Target, a PRD domain-containing protein from Bacillota: MHTTSQALSVNQTLNQQLQSYGYHLRAEDMTALKQSVQHACSAFDLVESDYHILYELIKALAASPYADATRYLPMLHDAIFSYYQLRSLFSWQVNDATILHTLLTFHMQYGTFDKVLIKRCCKQLKIRK

Starting binder, a 63-residue minibinder: MTEEEKAAIIHELMKESVWLVADIYKAQRKPGVGEAEDAALDALKHLVKRTYKRLIEMVENAN

Backbone model:
Amino acid sequence: MHTTSQALSVNQTLNQQLQSYGYHLRAEDMTALKQSVQHACSAFDLVESDYHILYELIKALAASPYADATRYLPMLHDAIFSYYQLRSLFSWQVNDATILHTLLTFHMQYGTFDKVLIKRCCKQLKIRK
Amino acid sequence: MTEEEKAAIIHELMKESVWLVADIYKAQRKPGVGEAEDAALDALKHLVKRTYKRLIEMVENAN
Repeated sequence: MHTTSQALSVNQTLNQQLQSYGYHLRAEDMTALKQSVQHACSAFDLVESDYHILYELIKALAASPYADATRYLPMLHDAIFSYYQLRSLFSWQVNDATILHTLLTFHMQYGTFDKVLIKRCCKQLKIRK
Repeated sequence: MTEEEKAAIIHELMKESVWLVADIYKAQRKPGVGEAEDAALDALKHLVKRTYKRLIEMVENAN
């Protein structure tokens, strides 16, 4: 298998999983999401070497009861920013998996990615030391 | 000042910087932000980061 074929397989696998929720990410949508990761990392002086977190957010938010055809993509952009904001606040104290889990747990409960949700995540992450 | 006290102050400064940068980033994403406004908000993010870096350095060097 060629490396290019492997990259297309990842995108195809994601869209297969998304199909049951009625979602599809076009190539330009994926490009914009990756740019959103780079912009968030730049804003918070973080370095990101791959898109693993983005792929996890794509899969997890497809199952969100607050998502629909019009809100799914904007919600992904908001989730990206929220995750990297939390990572900037806690990266040397809390591992990335815990940050991601906390963000998604509170999203599933409250349905947002606003400032109040971030403050709730911060409170939880301080306790989980 | 002890090293523990310095670390606590530095941690609070870092958190304040992150919240300010987040507010500026959200402003950049609002509809209707043009090229000039976007450039001004980028400059503001840089100023915030530079200012807080200087404050952290001052705490690191405090007696």

The site is a largely helical surface of the target, mixing hydrophobic residues (F44, F81, L89, I118) with charged ones (D45, D78, K115). All structures and binding outcomes here come from computation, not measurement. The starting binder has no reliable docked position.

## Step 1: V18I and K45Y

Together, V18I in binder helix 1 and K45Y in helix 2 greatly improve the modelled interface. A defined complex appears, with I18 against target F44, S88 and L89, and Y45 against target A43. Both substitutions add hydrophobic surface that plausibly suits these mostly nonpolar partners, though their effects cannot be separated. This design becomes the current lead.

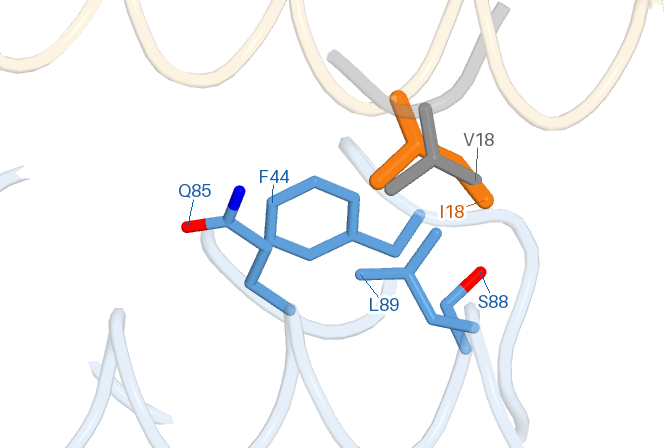
V18I near target F44, S88 and L89, with the old side chain gray, the new one orange and target residues blue. Each close-up shows one of several predicted models, with close polar atoms joined by dashes; the text counts only contacts that most of the models share.

## Step 2: Y25R and Y45A

With Y25R and Y45A, the modelled interface deteriorates sharply. In the lead, these tyrosines rest on target F81 and A43, respectively; the variant has no dependable placement. Losing either ring could be responsible.

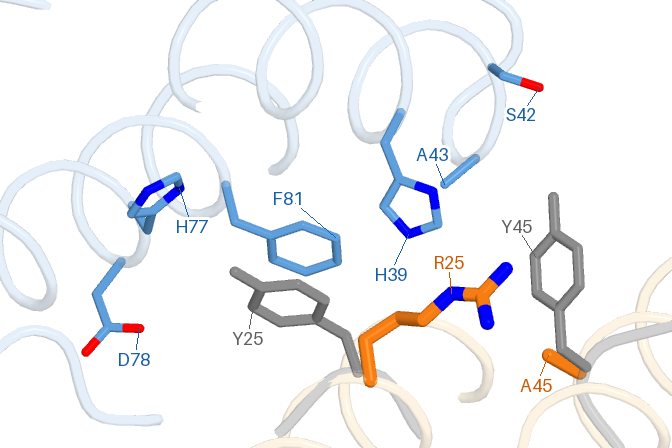
Y25R and Y45A overlaid on the earlier pose, near target A43, D78 and F81.

## Step 3: R29W

R29W is predicted to diminish binding greatly. R29, in helix 1, forms a salt bridge with target D78 and a hydrogen bond to the target's P74 backbone. Tryptophan lies against target H77 instead, while binder Y45 and K49 gain contacts with target H39 and S42. These apparently cannot replace the arginine's charge pairing.

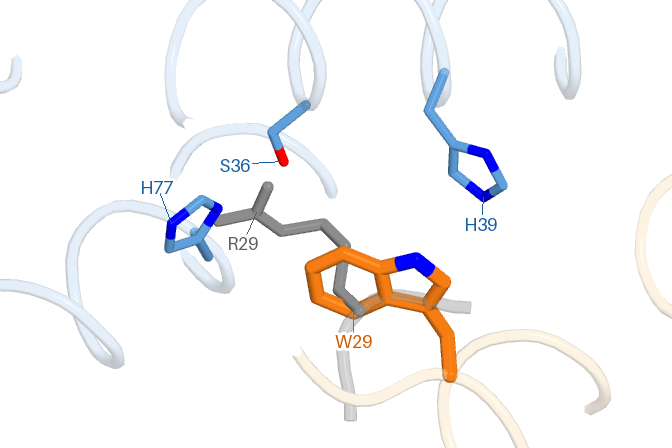
R29W near target S36, H39 and H77, with the old binder overlaid on the new pose.

## Step 4: K15V and W19H

Combining K15V and W19H makes the modelled interface deteriorate severely. In helix 1 of the lead, K15 touches target L89, and W19 spreads across target L89, K115, I118, K119 and C122. The variant cannot be docked reliably. Smaller, more polar histidine may cover that patch poorly, but K15V could also contribute.

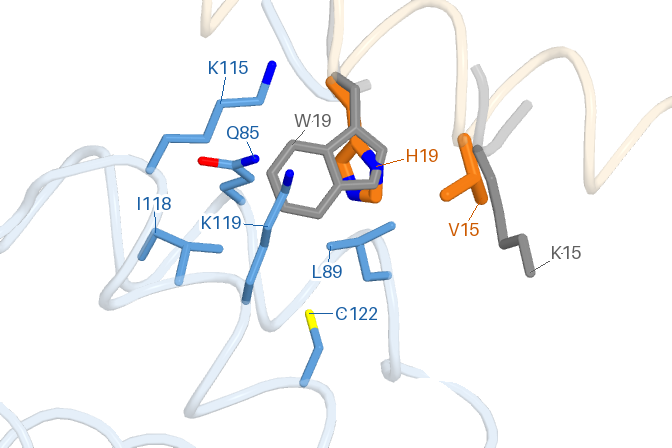
W19H and K15V overlaid on the earlier pose, near target L89, K115, I118 and C122.

## Step 5: K49S

For K49S, the prediction is a large drop in binding. K49 reaches from helix 2 to pair with target D45 and hydrogen-bond to the target's A43 backbone. Short, uncharged serine probably can do neither, and the binder's placement becomes uncertain.

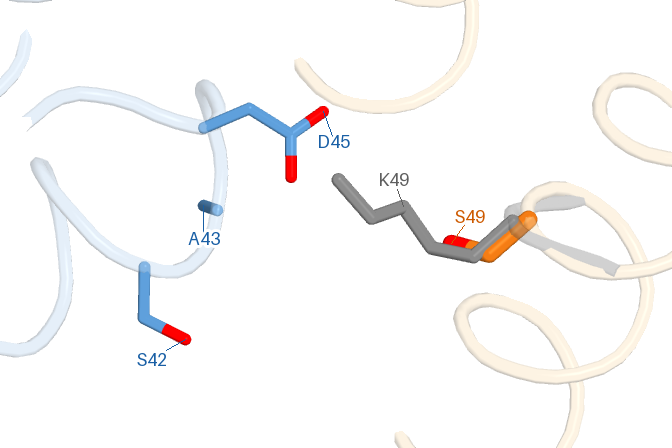
K49S overlaid on the earlier pose, near target S42, A43 and D45.

## Step 6: I18V and R29N

The pair I18V and R29N is expected to diminish binding heavily. No convincing complex forms. Valine offers less bulk to target F44, S88 and L89, while asparagine lacks the charge that paired with target D78. Either loss, or both, may matter.

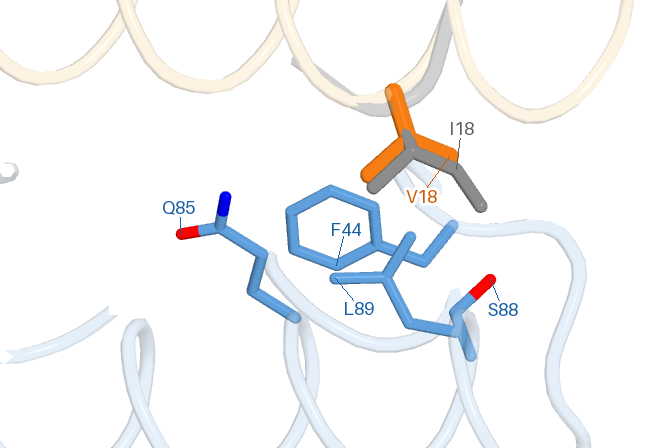
I18V overlaid on the earlier pose, near target F44, S88 and L89.

## Step 7: A22L

After A22L, the modelled interface deteriorates markedly. A22 sits on helix 1 against target Q85, and with leucine there the binding mode is no longer well defined. The likely reason is crowding where the two proteins approach closely.

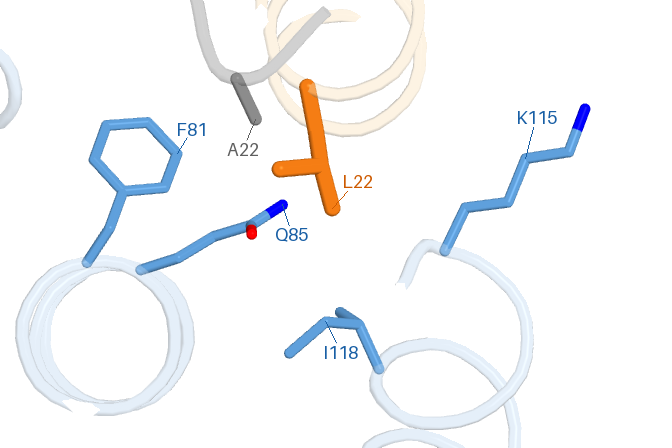
A22L near target F81, Q85, K115 and I118.

## Step 8: K26W

K26W is predicted to boost binding. In helix 1, lysine's hydrogen bond to the target's F113 backbone gives way to a tryptophan lying against target D78, F113 and D114. Binder K49 also gains a hydrogen bond to the target's S42 backbone. The broad ring seems to cover this loop region better than a slender lysine. The current lead now carries V18I, K26W and K45Y.

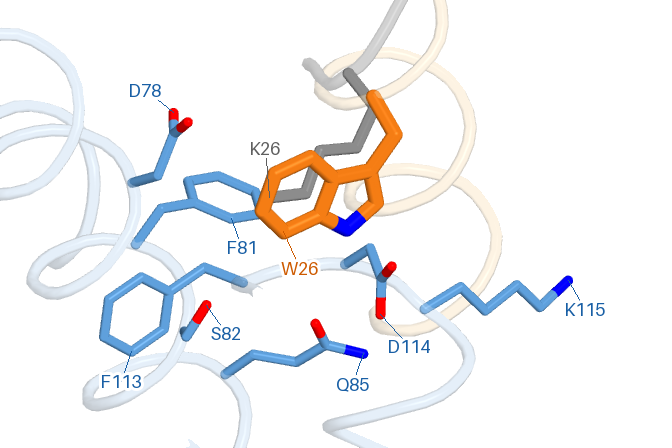
K26W near target D78, F81, F113 and D114.

## Step 9: E60R

E60R leaves the modelled interface essentially unchanged. Neither side chain at this position, late in helix 2, makes lasting contact with the target, which probably explains why reversing the charge matters so little. The substitution is not kept.

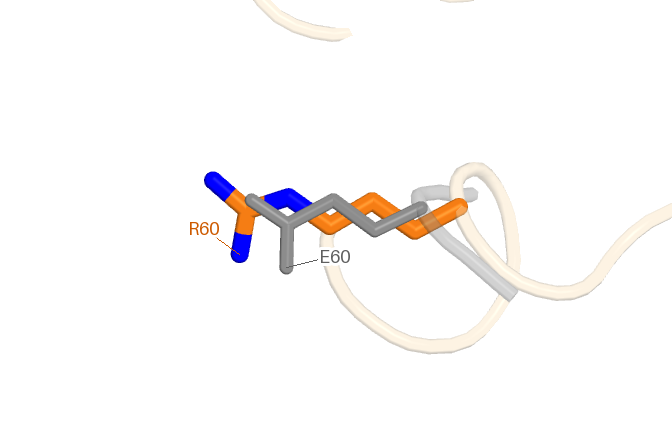
E60R, with no target residue close enough to draw.

## Step 10: Y25L

Y25L is predicted to diminish binding substantially. In the current lead, Y25 lies against target D78 and F81 and hydrogen-bonds to D78. Leucine touches target F44 and F81 but loses D78, and binder W26 leaves target D114. Hydrophobic contact alone appears insufficient here.

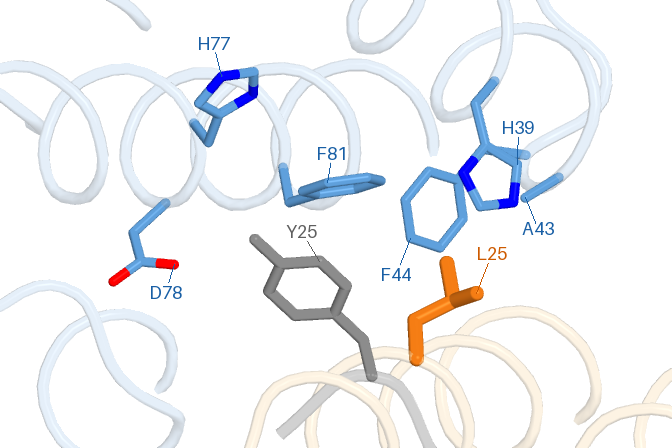
Y25L near target F44, D78 and F81.

## Step 11: D42E and E60R

With D42E and E60R together, predicted binding stays about level. Both helix 2 positions remain out of sustained contact with the target, so there is little interaction to gain or lose. The current lead stands.

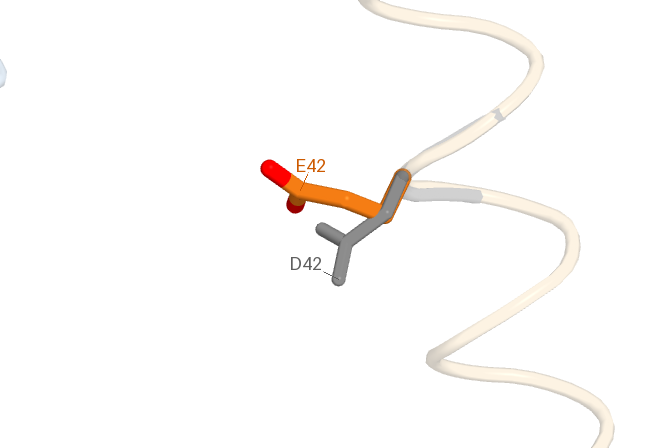
D42E, with no target residue near enough to show.

## Step 12: W19V

The substitution W19V causes the modelled interface to deteriorate steeply. Valine holds none of tryptophan's contacts with target L89, K115, I118, K119 and C122, and binder A22 trades target F81 for F44. Valine is hydrophobic too, so size and reach seem to be what it lacks.

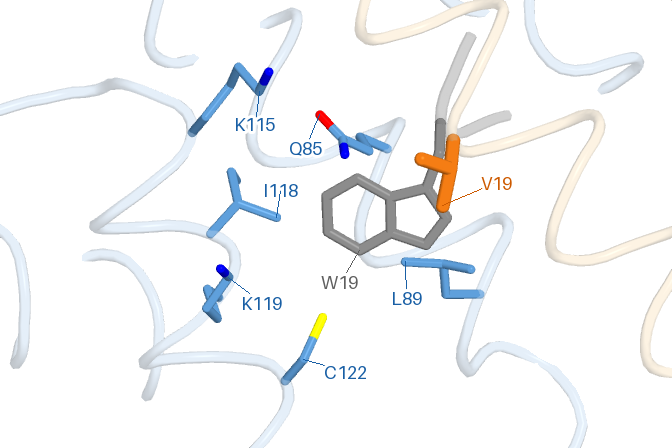
W19V near target L89, K115, I118, K119 and C122.

## Step 13: Y25K

Under Y25K, predicted binding diminishes considerably. Lysine might be expected to pair with target D78, yet it only rests on target F81, and the tyrosine's hydrogen bond is gone. As with leucine, this suggests the value of a rigid ring that meets F81 while presenting a hydroxyl to D78.

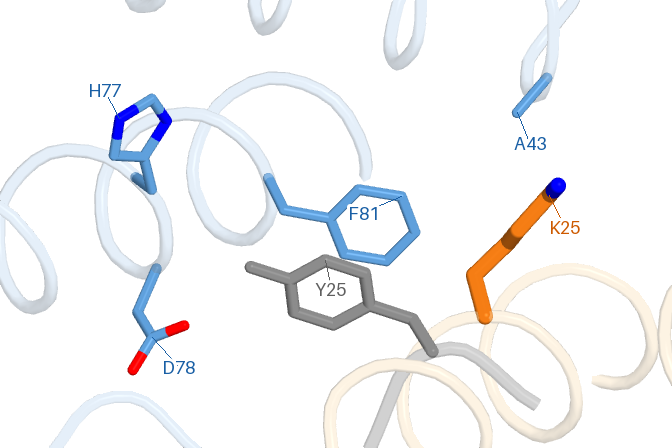
Y25K near target H77, D78 and F81.

## Step 14: V21S

With V21S in helix 1, the modelled interface deteriorates strongly. Valine sits against target F44, whereas serine only grazes target A43, F44 and F81. Binder K49 also loses its hydrogen bond to the target's S42 backbone. A small polar group is probably a poor match for this nonpolar patch.

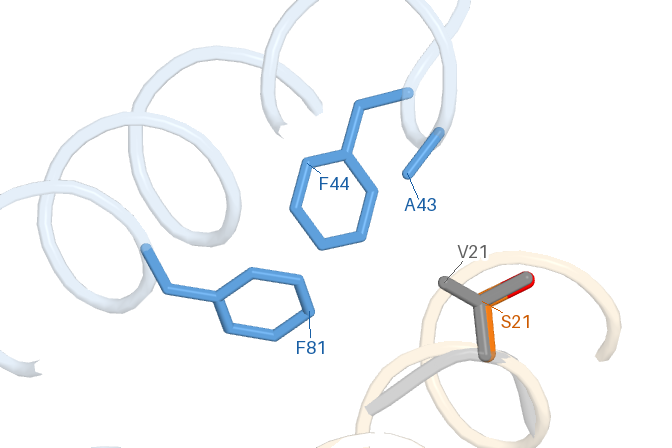
V21S near target A43, F44 and F81.

## Step 15: Y25R and W26R

Introducing Y25R and W26R is predicted to diminish binding by a wide margin. R25 keeps target F81 but loses D78. R26 gives up target D78, F113 and D114 to lie on F81 and hydrogen-bond to S82 and Q85. The new bonds apparently fail to offset the lost rings, though neither substitution can be blamed alone.

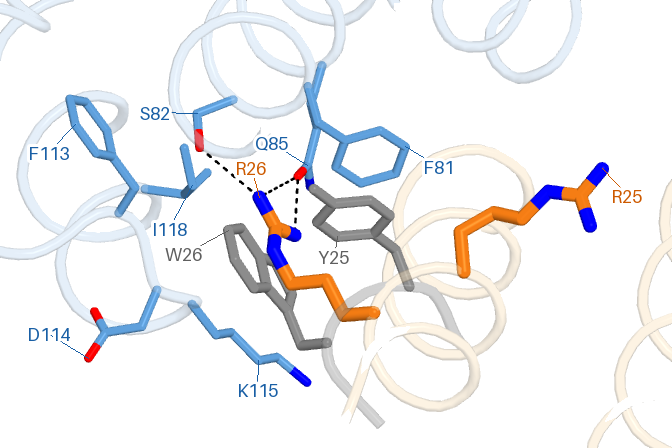
W26R and Y25R near target F81, S82, Q85 and F113.

## Step 16: W19S

W19S brings a major deterioration of the modelled interface. Serine makes no persistent contact with the target's L89, I118 and C122 patch, and the binder shifts. Binder W26 gains a hydrogen bond to target Q85, while K49 loses its bond to the target's A43 backbone. Together with valine, this points to W19 as an anchor.

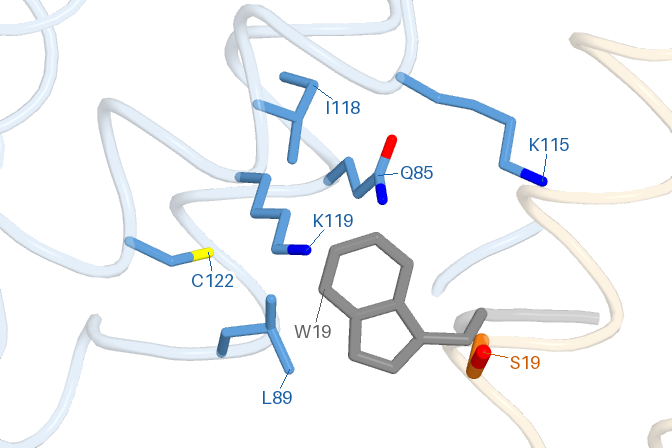
W19S near target L89, K115, I118, K119 and C122.

## Step 17: I18A and Y45L

When I18A accompanies Y45L, predicted binding diminishes sharply. A18 still touches target F44 and L89 but no longer S88, and L45 loses the tyrosine's contact with target A43. Both side chains shrink, so thinner packing is a plausible cause, with each one's share unknown.

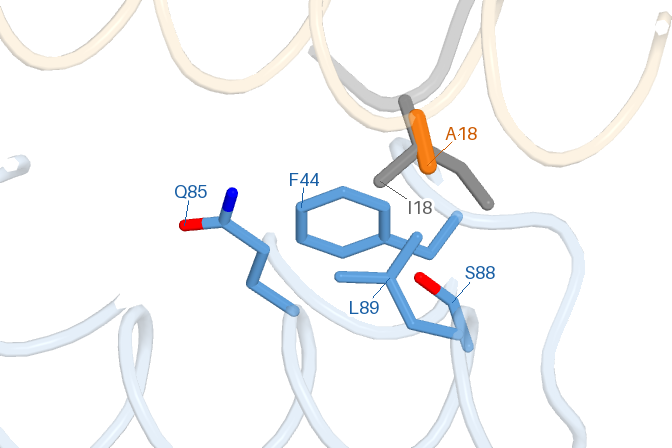
I18A near target F44, S88 and L89.

## Step 18: D23R and R29W

D23R combined with R29W makes the modelled interface deteriorate drastically. The lead's helix 1 forms salt bridges from D23 to target K115 and from R29 to target D78. The variant can form neither and has no trustworthy position. R23 might repel K115, but R29W alone was already costly in step 3.

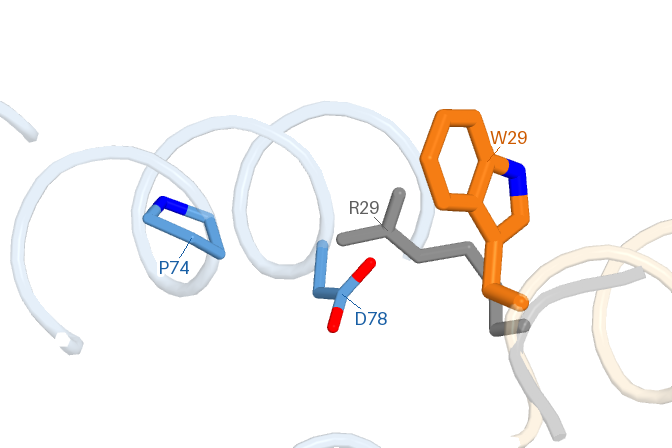
R29W overlaid on the earlier pose, near target P74 and D78.

## What the target favors

The best design overall, from step 8, carries V18I, K26W and K45Y: MTEEEKAAIIHELMKESIWLVADIYWAQRKPGVGEAEDAALDALYHLVKRTYKRLIEMVENAN

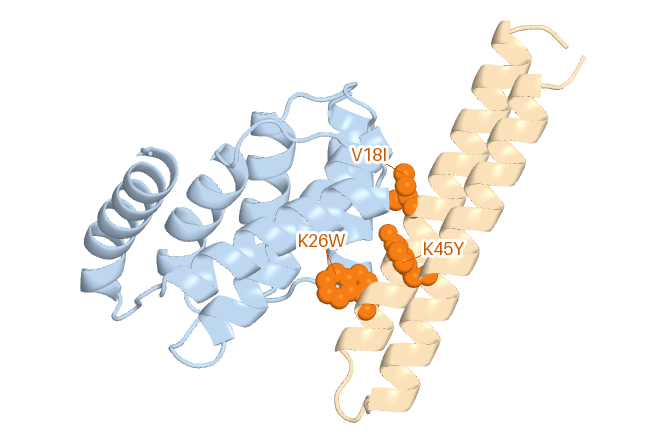
The final complex, with the target pale blue, the binder pale orange and side chains that differ from the start as orange spheres.

Its modelled interface is confidently defined and greatly improved over the start. The predictions favor a hydrophobic and aromatic face on binder helix 1. Position 19 suits a large ring spanning target L89, I118 and C122, while I18 and V21 supply branched nonpolar groups against target F44. Position 22, close to target F81 and Q85, appears best kept small. Tyrosine at 25 serves both target F81 and D78, and tryptophan at 26 covers the target's F113 and D114 loop.

Around this core, the predictions favor long, positive side chains at binder 29 and 49, facing target D78 and D45. Binder D23 pairs with target K115, and Y45 rests on target A43, although neither was tested alone. Substitutions at binder 42 and 60 make little predicted difference.

The modelled results argue against shrinking W19, making V21 small and polar, enlarging A22, replacing Y25 with leucine or lysine, or removing the positive charge at 29 or 49.